Target, a phage tail assembly protein from Halomonas: MAEILNLDDLNNVLKQFKFQGSVYDICEISLGDFIALTAEQKTMEAKSKAGGITEAELVESYRRNVMRMIPTITADVLDKMTMRQVKTLLDFINAAALEEQLDEDQAKK
Starting binder, a nanobody (VHH): DVQLVESGGGLVQPGGSLRLSCAASESLANLLVLAWYRQGPGEQRELVAVITSDGRALYADSVKGRFTISRDNAKNMVYLLMSNLRPEDTAVYYCNRWFMYPWGQGTQVTVSS

Computed backbone of the complex, before any changes:
């Protein structure tokens, strides 16, 4: 009888948010999305250093980052948000990720 | 949109202290994660410290124990208290929302031996 590891027990919802009556989960980032996020951040840092981030590049980067952390959101739902809503959501996503890091450090003590 | 303006930089001797300030154009209560970054001559920009809305902070290893980030939501200010400064702390320091762009002009800190 083969032993079965249930990896779904390790996939944590960090926080939730509400938009237009629906609730969405903010989850731990997947390996594939982490790799993509890291590559994109390196590109954006290089462009920022050169003074060359366009408005379109910035908006698209924010959009991709939201979609990576929120597996249940669709592009058409996200595209209904104002830029203020998107930036507020990103701030909330970043806080959730940072709080998880800080909570892990506390648990190791 | 929120504007964050850095100030308080200057010339300081090694071992000295300096407090940087970051003034926000809107209420800080709506800004959950705030950070200080720095860029030294010929170097890439690096994260120095980050602070959550509840006041918990994370620091780069190079500044741990010497720098303190804080926020005063009532005054819409973020601070970086730098102690025991070293020549390698010489950089332009930037305040921003964590992982957001673009960046302001920053404030220059020069630690001269």
């Amino acid at each position: 009888m083969a032993e079965i590891l249930n990896l779904d027990d390790l996939n944590n919802v960090l926080k939730q948010f509400k938009f237009q009556g629906s609730v969405y989960d903010i989850c731990e980032i997947s390996l594939g999305d982490f790799i993509a996020l890291t590559a994109e951040q390196k590109t954006m840092e290089a462009k920022s250093k050169a003074g060359g981030i366009t408005e379109a590049e910035l908006v698209e980067s924010y959009r991709r980052n939201v979609m990576r952390m929120i597996p249940t959101i669709t592009a058409d739902v996200l595209d209904k948000m104002t830029m203020r809503q998107v930036k507020t959501l990103l701030d909330f996503i970043n806080a959730a990720a940072l709080e998880e890091q800080l909570d892990e450090d506390q648990a190791k003590k | 949109d929120v504007q964050l303006v850095e100030s308080g930089g200057g010339l300081v001797q090694p071992g000295g202290s300096l407090r940087l300030s970051c003034a926000a154009s809107e209420s800080l209560a709506n800004l959950l994660v705030l950070a200080w970054y720095r860029q030294g001559p010929g170097e890439q920009r690096e994260l120095v410290a980050v602070i959550t809305s509840d006041g918990r902070a994370l620091y780069a290893d190079s500044v741990k124990g010497r720098f303190t980030i804080s926020r005063d939501n009532a005054k819409n200010m973020v601070y970086l208290l730098m102690s025991n400064l070293r020549p390698e702390d010489t950089a332009v320091y930037y305040c921003n929302r964590w992982f957001m762009y673009p960046w302001g002009q920053g404030t220059q800190v020069t630690v001269s031996s």

The target belongs to the machinery that builds phage tails, and the chain shown may be only one domain of it. Every structure and every outcome below was computed, not measured, so each effect on binding is a prediction. Residue numbers run sequentially along each chain, without the usual antibody numbering scheme.

The nanobody sat on a largely helical surface of the target. In the starting model, a greasy strip around target L98 took V33 from CDR1, V50, T52 and L58 from CDR2, and W98 from CDR3. Beside it, L32 in CDR1 packed on target D91, F92 and A95, and the backbones of L32 and V33 both hydrogen-bonded to D91. CDR3 covered a second patch: F99 lay on target Q41, M100 on L90 and D91, and Y101 on M44, I53 and L58. Charge pairs ringed the edge, with binder D1 facing K87, E26 facing R84 and R56 facing D103. This starting design was the first reference.

The first variant carried two CDR2 mutations, T52V and R56L, and was predicted to weaken binding by a wide margin. In the reference, T52 packed on target L98, while R56 packed on L102 and formed a salt bridge with D103. The model found no placement for the variant that it could trust, so no new contacts can be read. Leucine has no charge to pair with D103, which may have contributed, but the two mutations were not separated.

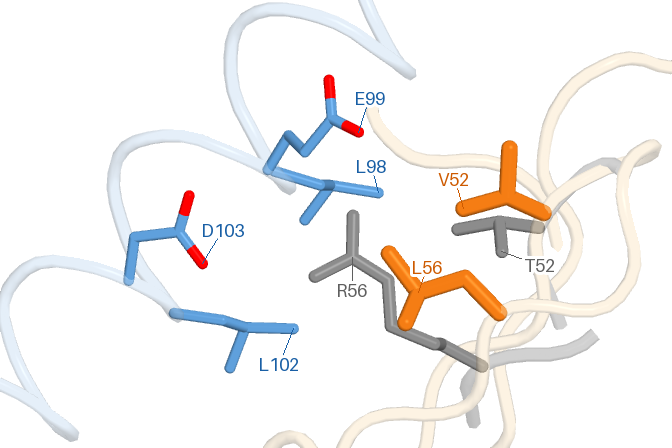
Close-up of T52V and R56L, with the old side chains in gray, the new ones in orange and target residues L98, E99, L102 and D103 in blue. These views use one predicted model apiece and draw its polar contacts as dashes; some don't hold up in repeat predictions, and the text doesn't count them.

V33R, in CDR1, was predicted to weaken binding greatly. V33 had packed on target A95 and L98, and its backbone had hydrogen-bonded to D91. With arginine there, the model lost its confident placement. The likely reason is that a long, charged side chain replaced a small greasy one against a greasy part of the target.

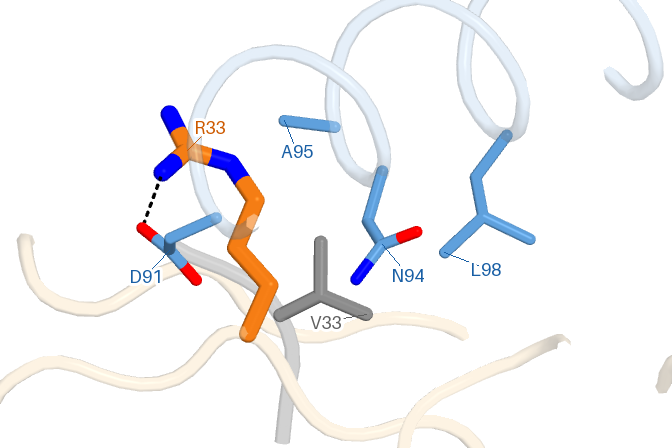
Close-up of V33R, with target residues D91, N94, A95 and L98.

The A57F variant changed a CDR2 residue at the margin of the interface, and was predicted to weaken binding. A57 had made only slight contact with target L102. Phenylalanine is far larger, and crowding is a plausible cause, though the uncertain model shows no contacts that would confirm it.

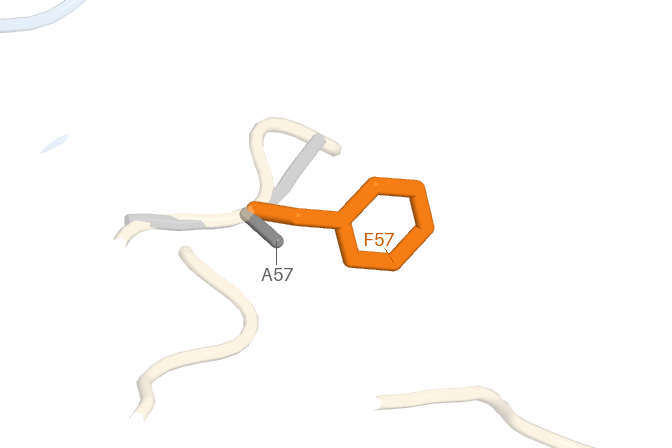
Close-up of A57F, laid onto the reference pose; no target residue is close enough to be drawn.

The next variant paired L32D in CDR1 with F99L in CDR3, and was predicted to weaken binding greatly. L32 had rested on target D91, F92 and A95, and F99 on Q41; neither replacement could be placed reliably. Aspartate brought a negative charge close to target D91, also negative, so repulsion probably hurt. How much F99L added is unknown.

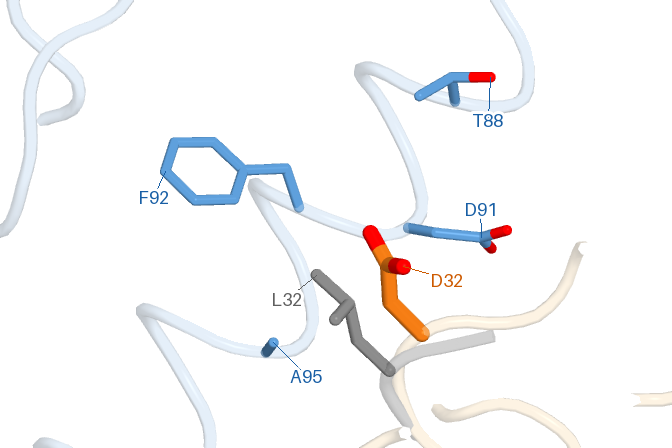
Close-up of L32D, with target residues T88, D91, F92 and A95.

L31M and L32N, neighbors in CDR1, came together in a variant that was predicted to weaken binding by a large amount. L31 had only grazed target D91, whereas L32 was well packed on D91, F92 and A95. Asparagine is polar and would suit F92 and A95 less well than leucine, which may explain part of the loss. The model gave no dependable pose, and L31M was never tested alone.

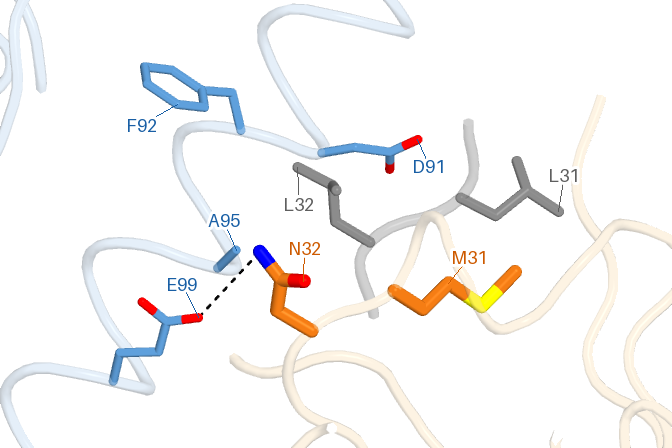
Close-up of L31M and L32N, with target residues D91, F92, A95 and E99.

With A57I, position 57 in CDR2 was tested again, and the variant was predicted to weaken binding. Isoleucine is greasy but not aromatic, and it too left the model without a convincing pose. Since the reference alanine had little contact with the target, the result again hints that added bulk was unwelcome here.

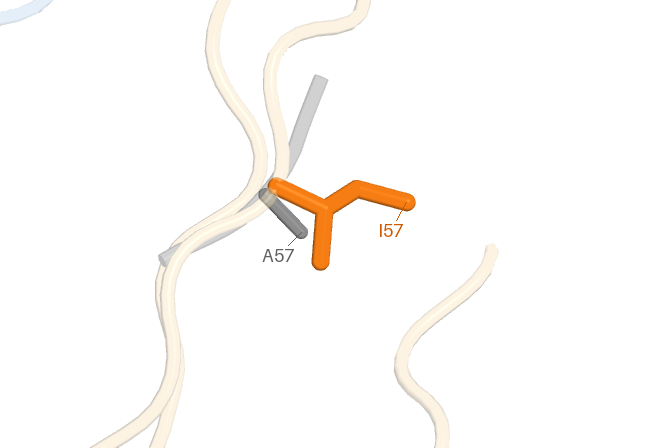
Close-up of A57I, laid onto the reference pose; no target residue is close enough to be drawn.

The M100Y variant, in CDR3, was predicted to weaken binding. M100 had packed on target L90 and D91. Tyrosine is larger and carries a polar hydroxyl, but the model settled on no reliable placement for it, and the contacts do not show why it did worse.

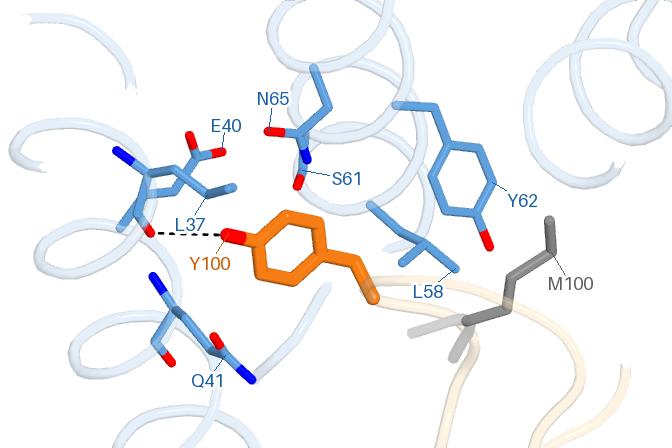
Close-up of M100Y, with target residues L37, E40, Q41, L58, S61, Y62 and N65.

L32I in CDR1 and V50L in CDR2 were combined in a variant that was predicted to weaken binding. Both were swaps of one greasy side chain for another. L32 had packed on target D91, F92 and A95, and V50 on L98. Both new side chains kept the greasy character but changed shape, so fit may have mattered as well as polarity. Which mutation did the damage cannot be told from a pose this uncertain.

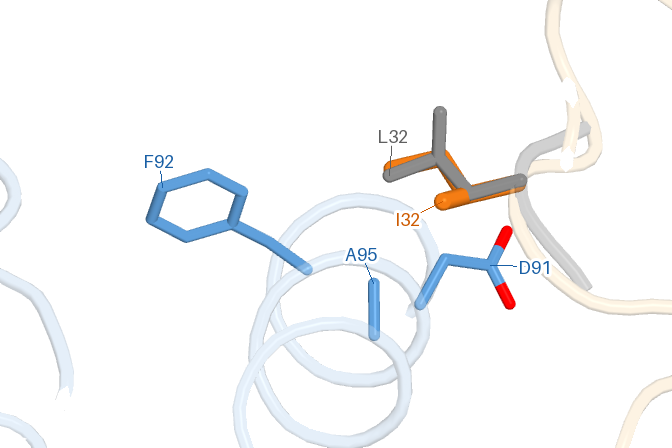
Close-up of L32I, with target residues D91, F92 and A95.

F99V, in CDR3, was predicted to weaken binding. The phenylalanine had packed on target Q41, and the model could not place the valine variant with confidence. Valine offers neither a broad aromatic face nor a polar group for the amide of Q41, which may be why it fared worse.

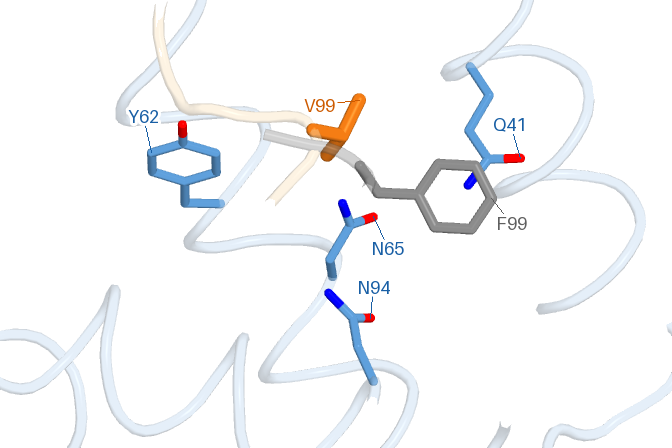
Close-up of F99V, laid onto the reference pose, with target residues Q41, Y62, N65 and N94.

Two adjacent CDR3 mutations, F99N and M100F, made up the next variant, which was predicted to strengthen binding. At position 99, packing on target Q41 gave way to a hydrogen bond with the same residue. At position 100, contact with L90 was kept, contact with D91 was dropped, and the new phenylalanine also packed on Y62 and K87. A polar partner for Q41 and an aromatic one for Y62 both make chemical sense, but the gain belongs to the pair. This variant became the reference, so N99 and F100 were carried forward.

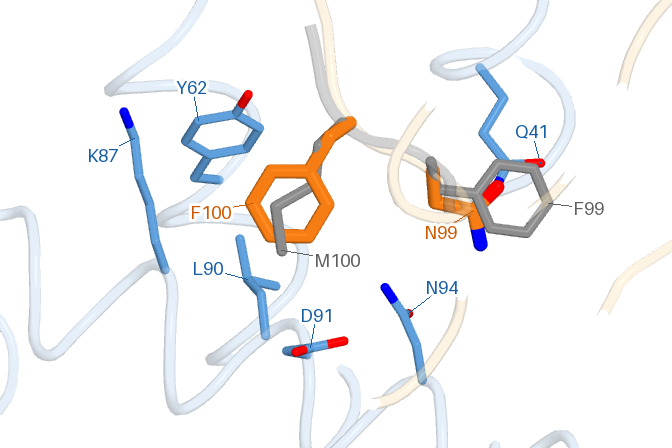
Close-up of F99N and M100F, with target residues Q41, Y62, K87, L90, D91 and N94.

L32A in CDR1 and W98L in CDR3 together were predicted to leave binding about the same. A32 kept its backbone hydrogen bond to target D91 and its packing there, but lost F92 and A95. The new leucine at binder position 98 kept the backbone hydrogen bond to target N94, but lost the packing that W98 had made on target N94 and L98. Elsewhere, binder R45 packed on target E45 and formed a salt bridge with it, N99 gained a hydrogen bond to N94, and Y101 lost its packing on E45. These gains may have offset the losses. The reference stayed unchanged.

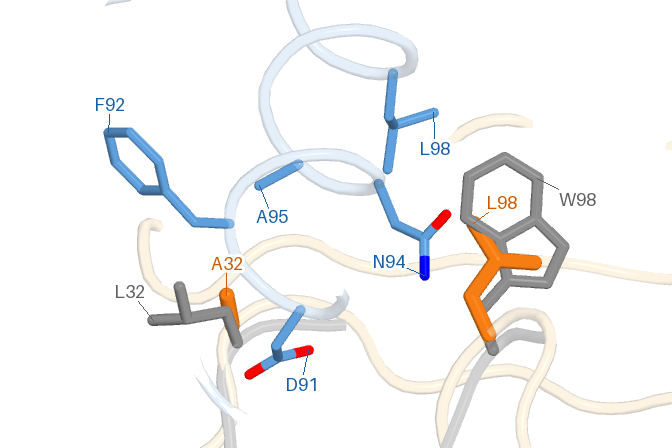
Close-up of L32A and W98L, with target residues D91, F92, N94, A95 and L98.

The variant with L32T in CDR1 and A57Y in CDR2 was predicted to weaken binding greatly. It put a smaller, polar side chain where L32 had packed on target D91, F92 and A95, and a large one where A57 had scarcely met L102. Either change could have hurt, and with no trustworthy pose the two cannot be told apart.

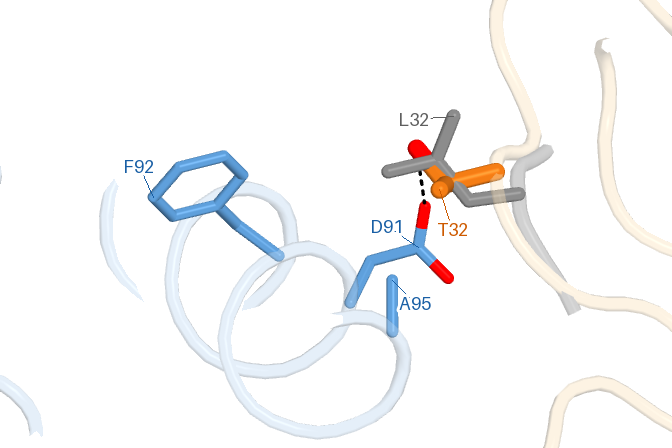
Close-up of L32T, with target residues D91, F92 and A95.

R56G in CDR2 and F100L in CDR3 were tried together, and the variant was predicted to weaken binding by a wide margin. Glycine has no side chain to replace R56, which had packed on target L102 and paired with D103. Leucine kept position 100 greasy but removed the aromatic ring that had lain on Y62, K87 and L90. The model placed neither reliably, and the shares of the loss are unknown.

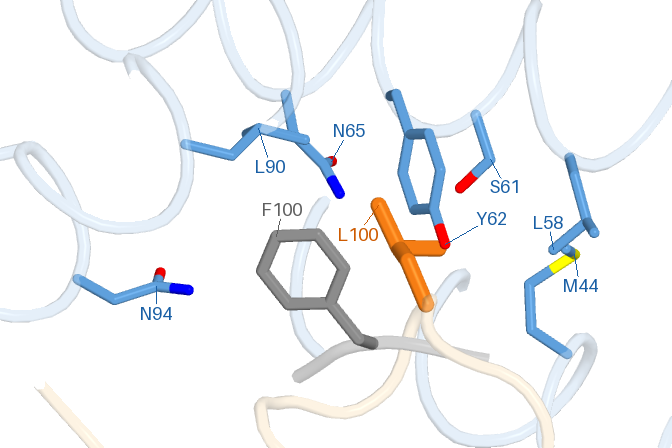
Close-up of F100L, laid onto the reference pose, with target residues M44, L58, S61, Y62, N65, L90 and N94.

Another CDR3 pair, N99L and Y101T, was predicted to weaken binding greatly. N99 had hydrogen-bonded to target Q41. The side chain of Y101 had hydrogen-bonded to the backbone of Q41 and packed on M44 and E45, while its own backbone had bonded to Y62. Leucine cannot make a side-chain hydrogen bond, and threonine is much smaller than tyrosine, so both swaps probably cost contacts, though no dependable pose was available to show it.

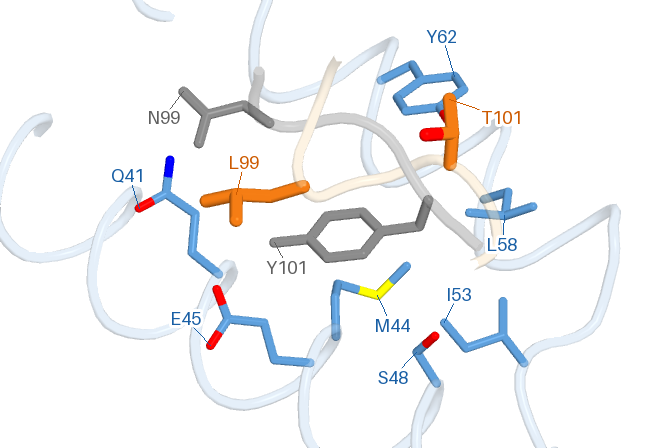
Close-up of N99L and Y101T, laid onto the reference pose, with target residues Q41, M44, E45, S48, I53, L58 and Y62.

W98I, a single mutation in CDR3, was predicted to strengthen binding. I98 kept the backbone hydrogen bond to target N94 and the packing on N94, but gave up W98's packing on target L98. Around it, binder R45 gained a salt bridge with target E45 and binder L58 packed on Q101, while R97 lost its salt bridge with D91 and Y101 its packing on E45. This mixed exchange does not clearly explain the gain. The variant became the new reference, carrying I98 with N99 and F100.

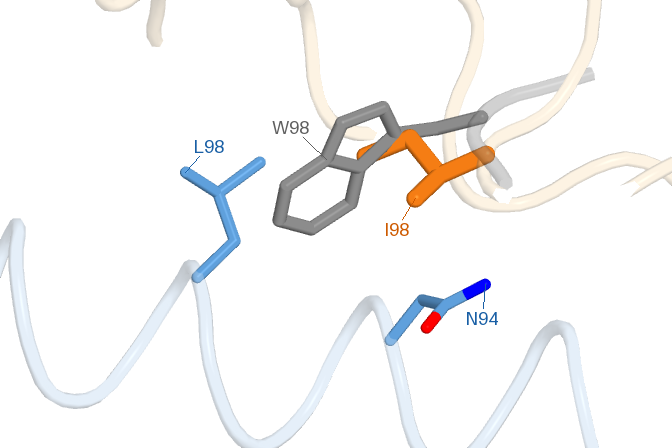
Close-up of W98I, with target residues N94 and L98.

T52I and G55R, both in CDR2, were predicted to strengthen binding. T52 had packed on target L98 alone; I52 reached L98, E99 and L102. R55, like the glycine before it, made no steady contact with the target, and binder L58 lost its packing on target L98. The larger greasy side chain at position 52 is the more visible source of the gain, but G55R was not tested separately. Both mutations were carried into the new reference.

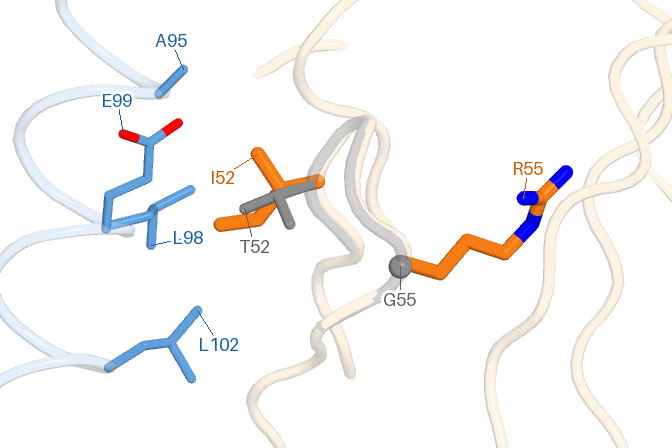
Close-up of T52I and G55R, with target residues A95, L98, E99 and L102.

With N99D and Y101G, CDR3 changed at two positions, and the variant was predicted to weaken binding by a large amount. In the reference, N99 hydrogen-bonded to target Q41 and packed on N65, while Y101 packed on M44, I53 and L58 and bonded to Y62 through its backbone. Glycine removed the whole tyrosine side chain, a likely cause of loss. The effect of the new negative charge at position 99 cannot be separated from it, and the model had no firm pose.

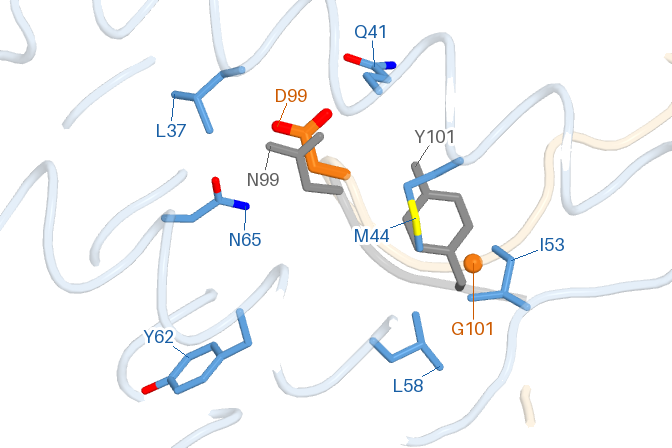
Close-up of N99D and Y101G, with target residues L37, Q41, M44, I53, L58, Y62 and N65.

I98S, in CDR3, was predicted to weaken binding greatly. S98 still packed on target N94, but its backbone hydrogen bond there was gone and the whole binder shifted. L32 and V33 lost their backbone hydrogen bonds to D91, and L32 also left A95. New contacts, from binder L47 to target L98 and L102 and from R56 to E99, did not make up for this in the prediction. Serine is smaller and more polar than isoleucine, and probably anchored this spot less well.

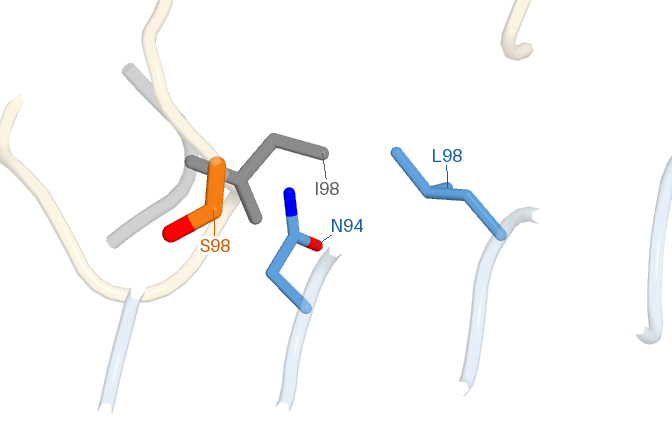
Close-up of I98S, with target residues N94 and L98.

The reference therefore remained the design with T52I, G55R, W98I, F99N and M100F, the best overall and predicted to bind far more strongly than the start.

Final design: DVQLVESGGGLVQPGGSLRLSCAASESLANLLVLAWYRQGPGEQRELVAVIISDRRALYADSVKGRFTISRDNAKNMVYLLMSNLRPEDTAVYYCNRINFYPWGQGTQVTVSS

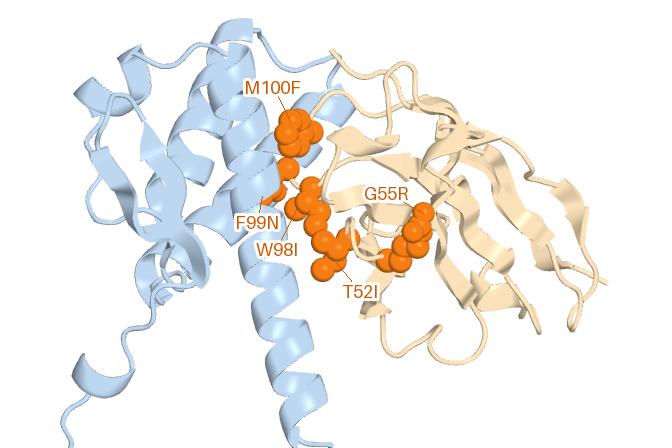
The whole final complex, with the target in pale blue, the binder in pale orange and the side chains that differ from the start as orange spheres.

Taken together, the predictions favored a binder that met the strip around target L98 with compact, greasy side chains. V33 and V50 served there, and arginine at 33 was strongly disfavored. At 52, isoleucine appeared in a stronger variant and valine in a much weaker one, each beside another mutation. At 98, isoleucine did better than tryptophan and far better than serine.

L32 seemed best left alone: aspartate, asparagine, threonine and isoleucine all appeared in weaker variants, and alanine in a neutral one, but always with a second mutation. Position 57 favored small alanine, as phenylalanine and isoleucine each weakened binding on their own. R56 offered a positive charge to D103, and both variants that removed it fared much worse, though never as single changes.

In the second patch, position 99 favored asparagine, which could hydrogen-bond to Q41; valine alone did worse than the original phenylalanine. Position 100 favored phenylalanine against Y62, K87 and L90, with its benefit seen only alongside N99. Y101 looked worth keeping for its broad contact with M44, I53 and L58, since both variants that lost it were much weaker, again with a partner mutation. The changes to avoid were charge within the greasy strip, extra bulk at 57 and the loss of large side chains that already covered the target.